Fitting an antibody to an acidic helical surface

How does an antibody grip a surface where carboxylates crowd around exposed leucines? Charged groups need partners to repay the water they lose, while leucines favor nonpolar company. That is the problem posed by this site on a Myb-like domain-containing protein from Phytophthora.

Here is the target: MSDEKRRNYSEEEDVMLLRQVLGDRPFQAQRGKITGAWDALAAKLVADDSFPRLKLSGKNAQSRFDKLVKTRRQENEESMAASGVSEEESEKALLLDELIELVDDHTESVCAAKAADTLKRQREEEASATARRLTMETL

And here is the starting antibody Fv: VH: EVQLLESGGGLVQPGGSLRLSCAASGFTFSKYSMMWVRQAPGKGLEWVSSISRKSIRIFYADTVKGRFTISRDNSKNTLYLQMNSLRAEDTAVYYCARSKTLLLSDFAYWGQGTLVTVSS VL: QSALTQPASVSGSPGQSITISCTGTSSNIGYLNFVSWYQQHPGKAPKLMIYDVSKRPSGVSNRFSGSKSGNTASLTISGLQAEDEADYYCSSYNIKEPGVFGTGTKVTVL

Co-folded model of the target and the binder:
């Protein structure tokens, strides 16, 4: 019981985590800097006198965030299926809904950038092949 | 270029209704949260309502709750404000606004505003 | 109606620096680092001058700077110019009320 209690996140801990994630947005860091951004975020939480944990790794902070997002996405899908119901949302829920939109926007931007880069390389390869063919034909 | 163009303002009697529209262009409308802000003649700015890109998160100022309804149609790039049970204190220029990012933390882009006058 | 408190007016001479205060609570100004400032000339829509406490959008002069301490945010205009004469509003983010504006400050250039 005490070990499980020490492993579980309280509502206050989750809210403090989500506030810090909204402020720092570590998931938007450049490739190669995401782990460092989560480590810095976790250090800010531990340094806050109001935060109950004496230790928190960036990996554990990220893992808790991902779980909270997953749970909230399921709740949102279920709520949309339940017609005509409206409930007051907690600060935790409001933070998660905001963060989900930011996560989704980032994912969409990364996918768009990858698609554009792939197309650019294909055009460059096609232009290079055409230029080589034309040079051989004029010789 | 981001452009926001409000319409639907006019003179209405107390207890009446109006529907404001904001036509958006120059950006991917469906990616951004949208907001209404009003300013009574000679007065300061007052936030009215905000709506997230998928209409899942909707917020109202206490002064308009139950009377105003914000909505959007992403297929038409249009933001709406349905205003019911209008009062004299609702007289204002109504601005449509968009944030710099997806966050509802700023009002980076503004329309020209549309005047709503509630007078008997 | 809850609003952020600003002085009604601030004045200065060309070339001087002025500072406009914006005071709220721990639930808005003190909540997170999402404070923004707007300039409004007569008959015009507001213009974003500062976001995220201290960041300038592209095209905004570096004469405009922002800061925050506790529940009070500040906008500083250095090298005051005639075109800076306008109304200025702060705004703060609250997860439950995303757009709380200040009462507004009229800046006069003497």
């Amino acid at each position: 019981m005490s070990d499980e209690k020490r492993r579980n996140y309280s509502e206050e801990e989750d809210v403090m985590l989500l506030r810090q994630v909204l402020g720092d947005r570590p998931f938007q860091a450049q490739r190669g800097k995401i782990t460092g951004a989560w480590d810095a975020l976790a250090a800010k939480l531990v340094a806050d006198d109001s935060f109950p944990r004496l230790k928190l790794s960036g990996k554990n902070a990220q893992s808790r965030f991902d779980k909270l997002v997953k749970t909230r996405r399921q709740e949102n899908e279920e709520s949309m299926a339940a017609s005509g119901v409206s409930e007051e949302e907690s600060e935790k829920a409001l933070l998660l809904d905001e963060l989900i939109e930011l996560v989704d926007d980032h994912t969409e931007s990364v996918c768009a950038a990858k698609a554009a880069d792939t197309l650019k390389r294909q055009r460059e390869e096609e232009a290079s092949a055409t230029a080589r063919r034309l040079t051989m034909e004029t010789l | 270029e981001v452009q926001l163009l409000e319409s639907g303002g006019g003179l209405v009697q107390p207890g009446g209704s109006l529907r404001l529209s904001c036509a958006a262009s120059g950006f991917t409308f469906s990616k951004y949260s949208m907001m209404w802000v009003r300013q009574a003649p000679g007065k300061g700015l007052e936030w009215v309502s905000s709506i997230s890109r998928k209409s899942i998160r909707i917020f109202y100022a206490d002064t308009v709750k139950g009377r105003f309804t914000i909505s959007r149609d992403n297929s038409k790039n249009t933001l709406y404000l349905q205003m019911n049970s209008l009062r004299a204190e609702d007289t204002a220029v109504y601005y449509c606004a968009r944030s710099k990012t997806l966050l509802l933390s700023d009002f980076a882009y503004w329309g020209q505003g549309t005047l709503v006058t509630v007078s008997s | 109606q809850s609003a952020l408190t600003q002085p009604a007016s601030v004045s200065g001479s060309p070339g001087q620096s002025i500072t406009i205060s914006c005071t709220g609570t721990s639930s808005n100004i003190g909540y997170l680092n999402f404070v923004s400032w707007y300039q409004q000339h007569p008959g015009k829509a507001p213009k974003l001058m500062i976001y995220d406490v201290s960041k300038r959008p592209s095209g905004v002069s570096n004469r405009f700077s922002g800061s925050k301490s506790g529940n009070t945010a500040s906008l500083t205009i250095s090298g005051l110019q005639a075109e800076d004469e306008a109304d200025y509003y702060c705004s703060s983010y609250n997860i439950k009320e995303p757009g709380v504006f200040g009462t507004g400050t009229k800046v006069t250039v003497l």

Numbering runs sequentially along each chain. Antibody residues carry VH or VL, and unprefixed residues are the target's. Every structure and every effect on binding here comes from computation, not experiment. Each variant is compared with the template, the best design so far.

We begin with VH R53->Y and R57->F in CDR-H2, plus L102->M and L103->F in CDR-H3. VH R53 rests on E101, VH R57 lies against D97 and salt-bridges E98, and both leucines reach E98, VH L102 only just. This variant is predicted to be a far weaker binder than the template. No reliable pose emerges. Removing two positive charges beside an acidic helix may hurt, but the four effects cannot be separated.

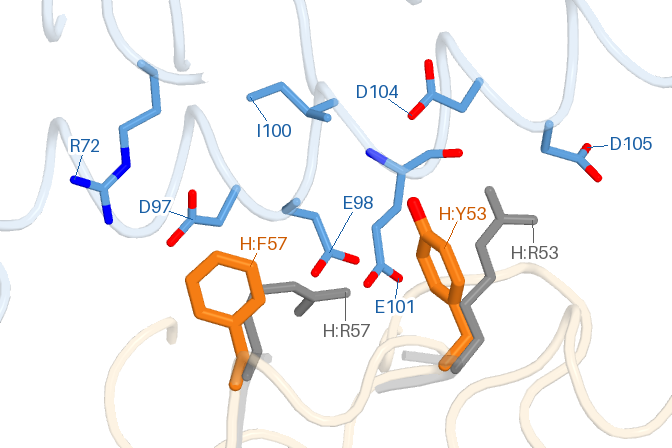
VH R57->F and R53->Y, overlaid on the template's pose near D97, E98 and E101, with old side chains gray, new ones orange and target residues blue. In every panel, a dashed line is a polar contact in that particular model; a bond that most other predictions lack is treated as absent in the text.

Next come VH S33->D, VH R53->H and VL Y93->P. Of the original residues, only the arginine makes steady contact, with E101. The variant is expected to bind about as strongly as the template. The pose shifts, the histidine still meets E101, and the aspartate sits near that same negative charge. Arginine is apparently dispensable in this combination.

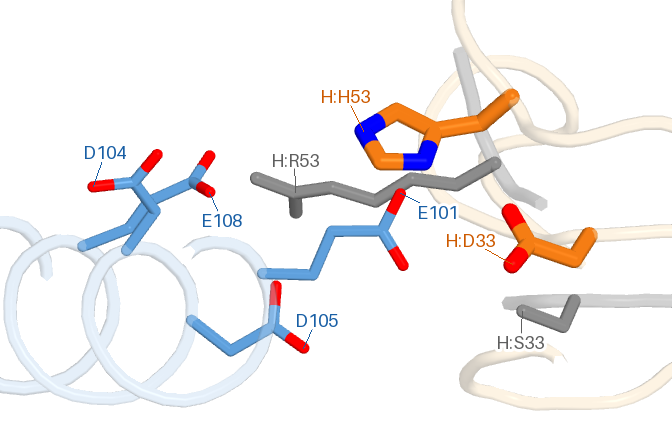
VH R53->H and S33->D near E101, D104 and D105.

Now take VH R57->Y alone, replacing the arginine that touches D97 and pairs with E98. The predicted verdict is improved binding, and this becomes the template. The tyrosine lies against E89, L94 and D97, and hydrogen-bonds to D97 and the A93 backbone. A ring with a polar tip probably suits this border between nonpolar and acidic surface better than a charge does.

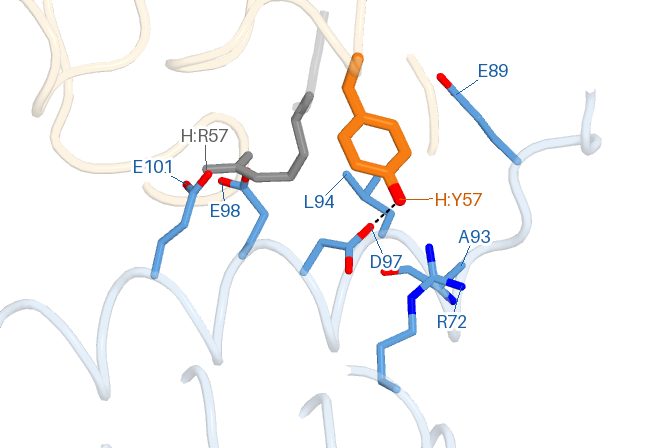
VH R57->Y among E89, A93, L94, D97 and E98.

In CDR-L2, VL K55->D reverses a charge that sits near the similarly charged R25. The variant is modelled as sharply affinity-lowering. The aspartate finds no steady partner. Extra negative charge may be unwelcome near so acidic a target, but the contacts do not explain the size of the loss.

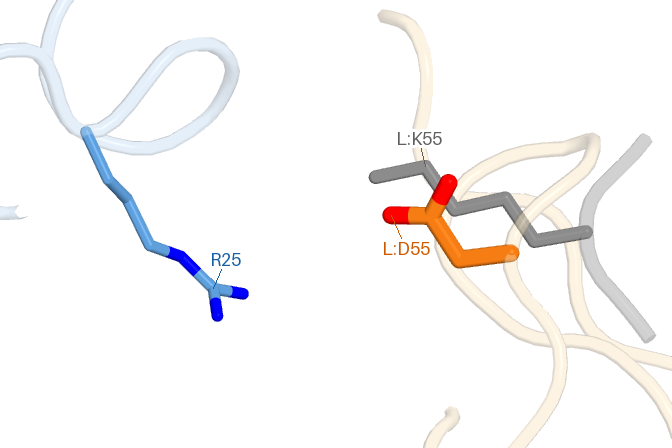
VL K55->D near R25.

Consider VH R53->K, Y57->L and T101->N, with VL Y93->K. In the template, VH R53 bridges E101 and D105, VH Y57 holds the patch around D97, VH T101 touches E98 and L102, and VL Y93 has no steady partner. For this set, predicted binding is greatly weakened. The pose moves: VH K53 keeps only D105, VH L57 only D97 and VH N101 only L102, while VL F34 leaves G23. Several thinned contacts probably share the blame.

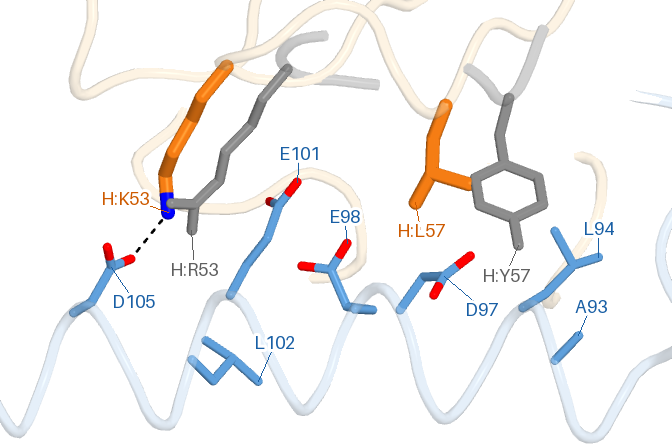
VH Y57->L and R53->K beside L94, D97, E101 and D105.

VH K54->R, VH D106->E and VL I29->V are conservative replacements at positions without steady target contacts. Set against the template, this is a roughly equivalent binder in the model. The arginine merely grazes E101, the other two remain out of contact, and VH Y57 loses E89. Little seems to change at the interface.

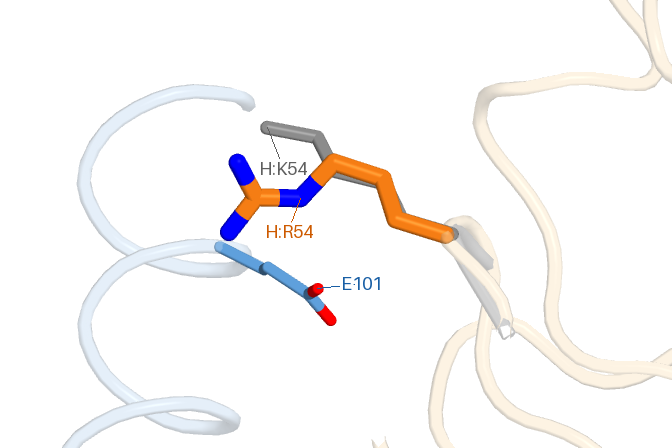
VH K54->R near E101.

We turn to VH Y57->N, with VL Y31->E and F34->V in CDR-L1. Besides the tyrosine at D97, this involves VL Y31, hydrogen-bonded to R19, and VL F34, which covers L22 and G23. The variant is expected to bind far less strongly. It yields no dependable pose, plausibly because three aromatic contacts are removed together.

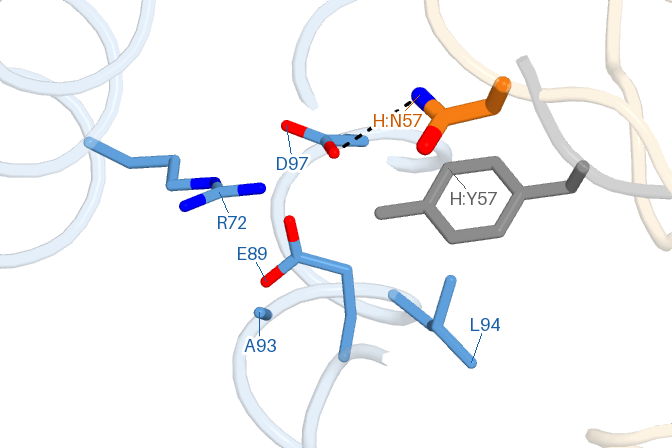
VH Y57->N near E89, A93, L94 and D97.

In CDR-L3, VL I95->K replaces a side chain resting on E91. The computed verdict is that binding holds about steady. The lysine only brushes E91, while VH L103 gains a backbone hydrogen bond to E98. An opposite charge nearby evidently does not guarantee a salt bridge, and we keep the template.

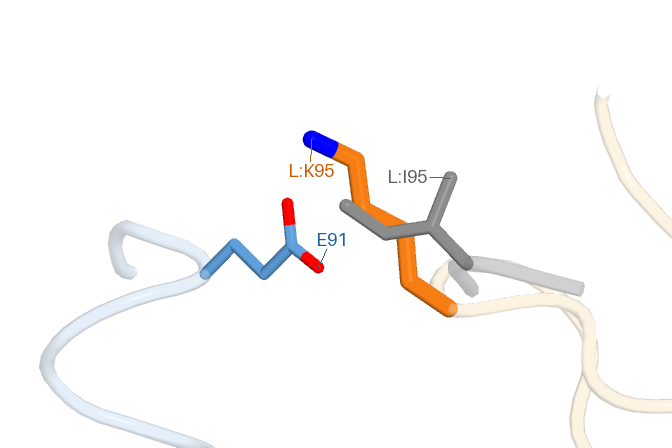
VL I95->K beside E91.

Now VH I56->K joins VH D106->E and VL I29->V, again at positions with no steady contact. This variant is predicted to be affinity-enhancing, and all three replacements are carried forward. The lysine forms a salt bridge with D97, despite lying near R72. It is the likeliest contributor, since its companions make no steady contact and appeared earlier in a neutral variant.

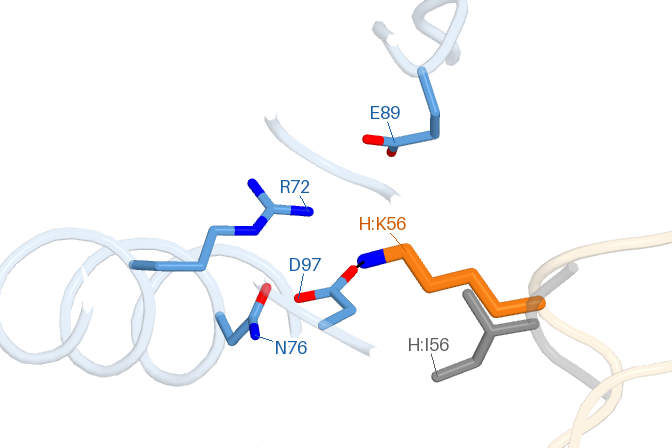
VH I56->K near R72, N76 and D97.

The next variant combines VH R53->K and L103->V with VL L32->W and I95->N. VH R53 bridges E101 and D105, and VH L103 nestles among L22, L94, L95 and E98. VL L32 touches R19, and VL I95 touches E91 and L94. Here the model calls binding much weakened. The lysine loses D105, the valine loses L94 and L95, and the asparagine scarcely reaches E91. The tryptophan adds L22, which apparently cannot offset the losses.

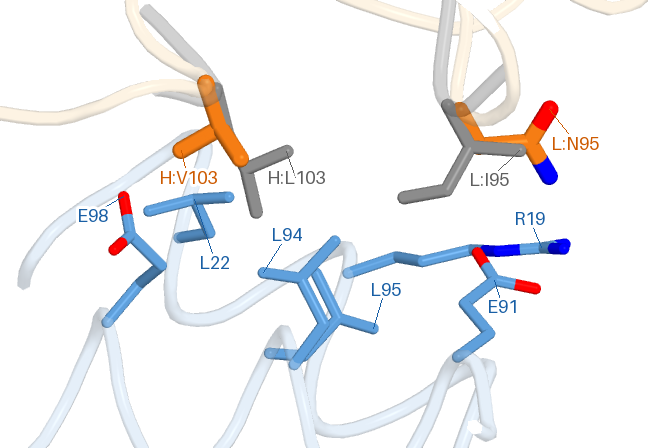
VH L103->V and VL I95->N near L22, E91, L94 and L95.

What about VH K56->I, Y57->R and L102->P? The first two restore starting residues at positions now engaging D97, and the third replaces a leucine whose backbone hydrogen-bonds to E98. The result is a much weaker predicted binder. In a shifted pose, VH I56 meets M80, VH P102 meets E101, and VH R57 bridges D97, E98 and E101, while VH R53 loses its acidic partners. Proline has no amide hydrogen to donate, and the new salt bridges seem a poor trade for the old arrangement.

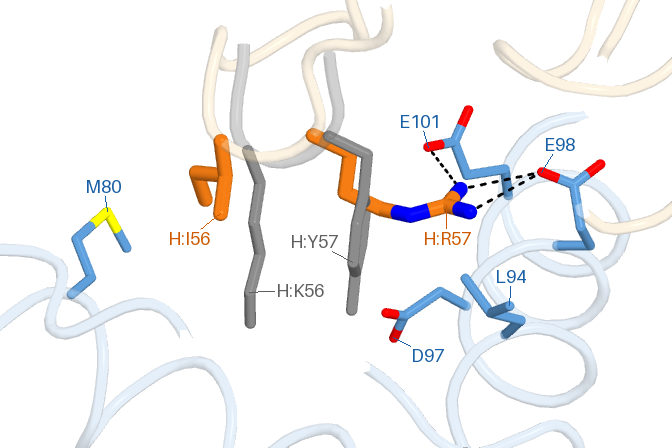
VH Y57->R and K56->I near M80, D97, E98 and E101, with the template overlaid on the variant's pose.

Take VH K54->R and F107->D with VL G30->R and V35->A. None of the original residues steadily touches the target. The variant is expected to bind more strongly, and it becomes the template. Only VH R54 makes direct contact, taking over the E101 salt bridge from VH R53. VH K31, K100 and T101 gain packing, while VH L104 and VL Y31 lose some. The same arginine appeared in a neutral variant, so the benefit may depend on the loops settling differently.

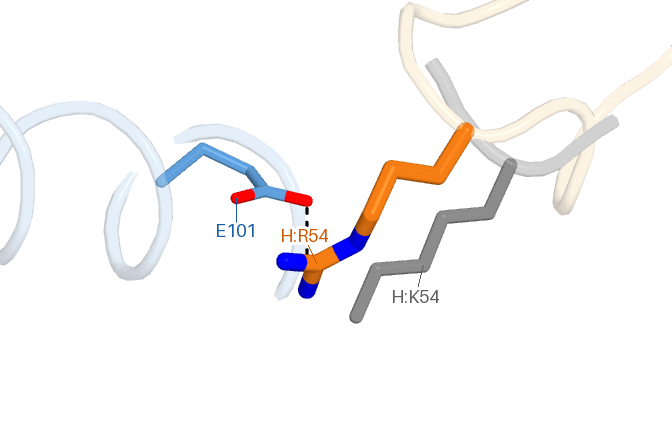
VH K54->R beside E101.

VL N33->E puts an acid where asparagine rests against R19. The modelled verdict is essentially no change, so the template stays. The glutamate touches R19 without forming a salt bridge, and small gains and losses elsewhere may cancel.

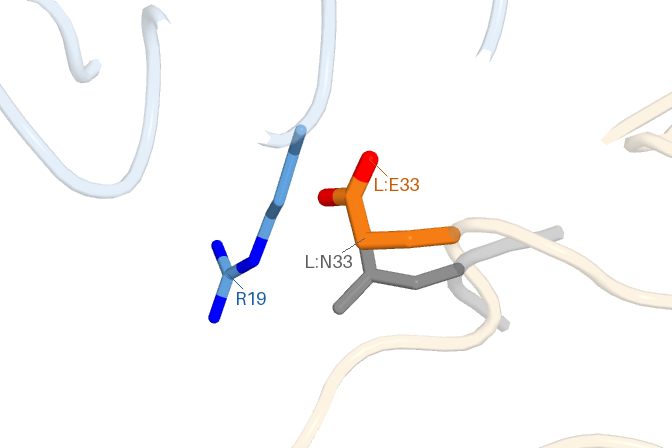
VL N33->E beside R19.

Now consider VH Y57->V, F59->D and T101->S. The tyrosine engages A93, L94 and D97, the phenylalanine rests on E89, and the threonine touches E98 and L102. This variant is computed to be strongly affinity-lowering. The pose shifts, the valine retains only D97, the aspartate has no steady partner, and the serine makes only glancing contacts. Smaller side chains probably leave too much surface uncovered, and aspartate is a poor match for E89.

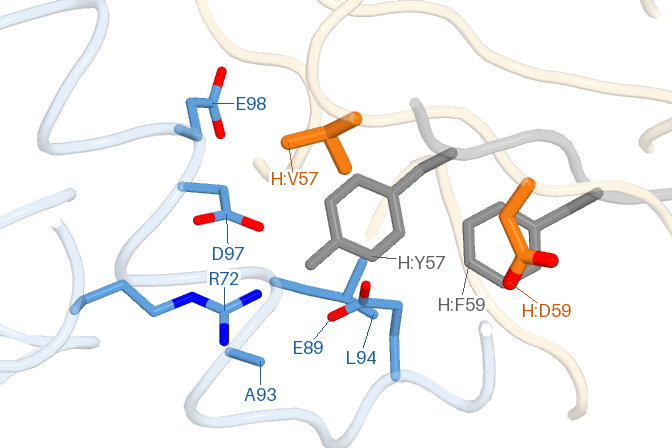
VH Y57->V and F59->D near E89, A93, L94 and D97.

VH K56->Q removes the charge from a residue that bridges D97, hydrogen-bonds to N76 and lies near R72. Predicted binding is about unchanged, and the lysine stays. Glutamine packs against D97 and hydrogen-bonds to it, though VH Y57 loses its bond to A93 and VH L103 its packing on E98. A neutral donor seems sufficient, perhaps because it also avoids repelling R72.

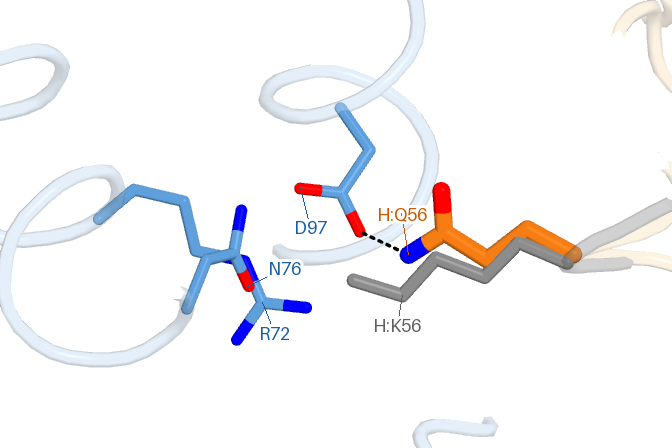
VH K56->Q near R72, N76 and D97.

The best design therefore carries VH K54->R, I56->K, R57->Y, D106->E and F107->D, with VL I29->V, G30->R and V35->A. It is predicted to bind far better than the starting antibody, with a confidently modelled interface.

Here is its sequence: VH: EVQLLESGGGLVQPGGSLRLSCAASGFTFSKYSMMWVRQAPGKGLEWVSSISRRSKYIFYADTVKGRFTISRDNSKNTLYLQMNSLRAEDTAVYYCARSKTLLLSEDAYWGQGTLVTVSS VL: QSALTQPASVSGSPGQSITISCTGTSSNVRYLNFASWYQQHPGKAPKLMIYDVSKRPSGVSNRFSGSKSGNTASLTISGLQAEDEADYYCSSYNIKEPGVFGTGTKVTVL

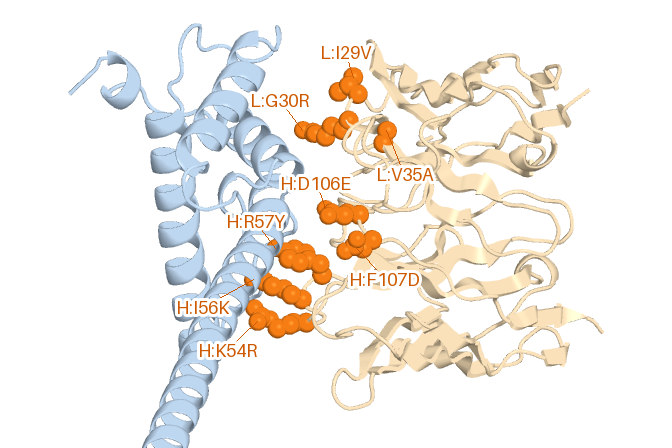
The final complex, with the target pale blue, the antibody pale orange and side chains that differ from the start as orange spheres.

So what does this target want? The predictions favor tyrosine at VH 57, covering L94 and hydrogen-bonding to A93 and D97, which is the one gain isolated by a single replacement. Beside it, they favor a long hydrogen-bond donor at VH 56, either lysine or glutamine. Basic residues at VH 31, 53 and 54 meet E108, D105 and E101, while VH E106 pairs with R25. Nonpolar contact comes from VH L103 among L22, L94 and L95, supported by VH L104 and VL F34 on L22, and the backbone of VH L102 bonds to E98.

The predictions argue against aspartate at VL 55, where the final lysine bonds to the G23 backbone. They also discourage shrinking the contacting aromatics or VH L103, and placing proline at VH 102, although those warnings come from combined replacements. Charge appears to help most where it reaches a partner while leaving the nonpolar packing intact.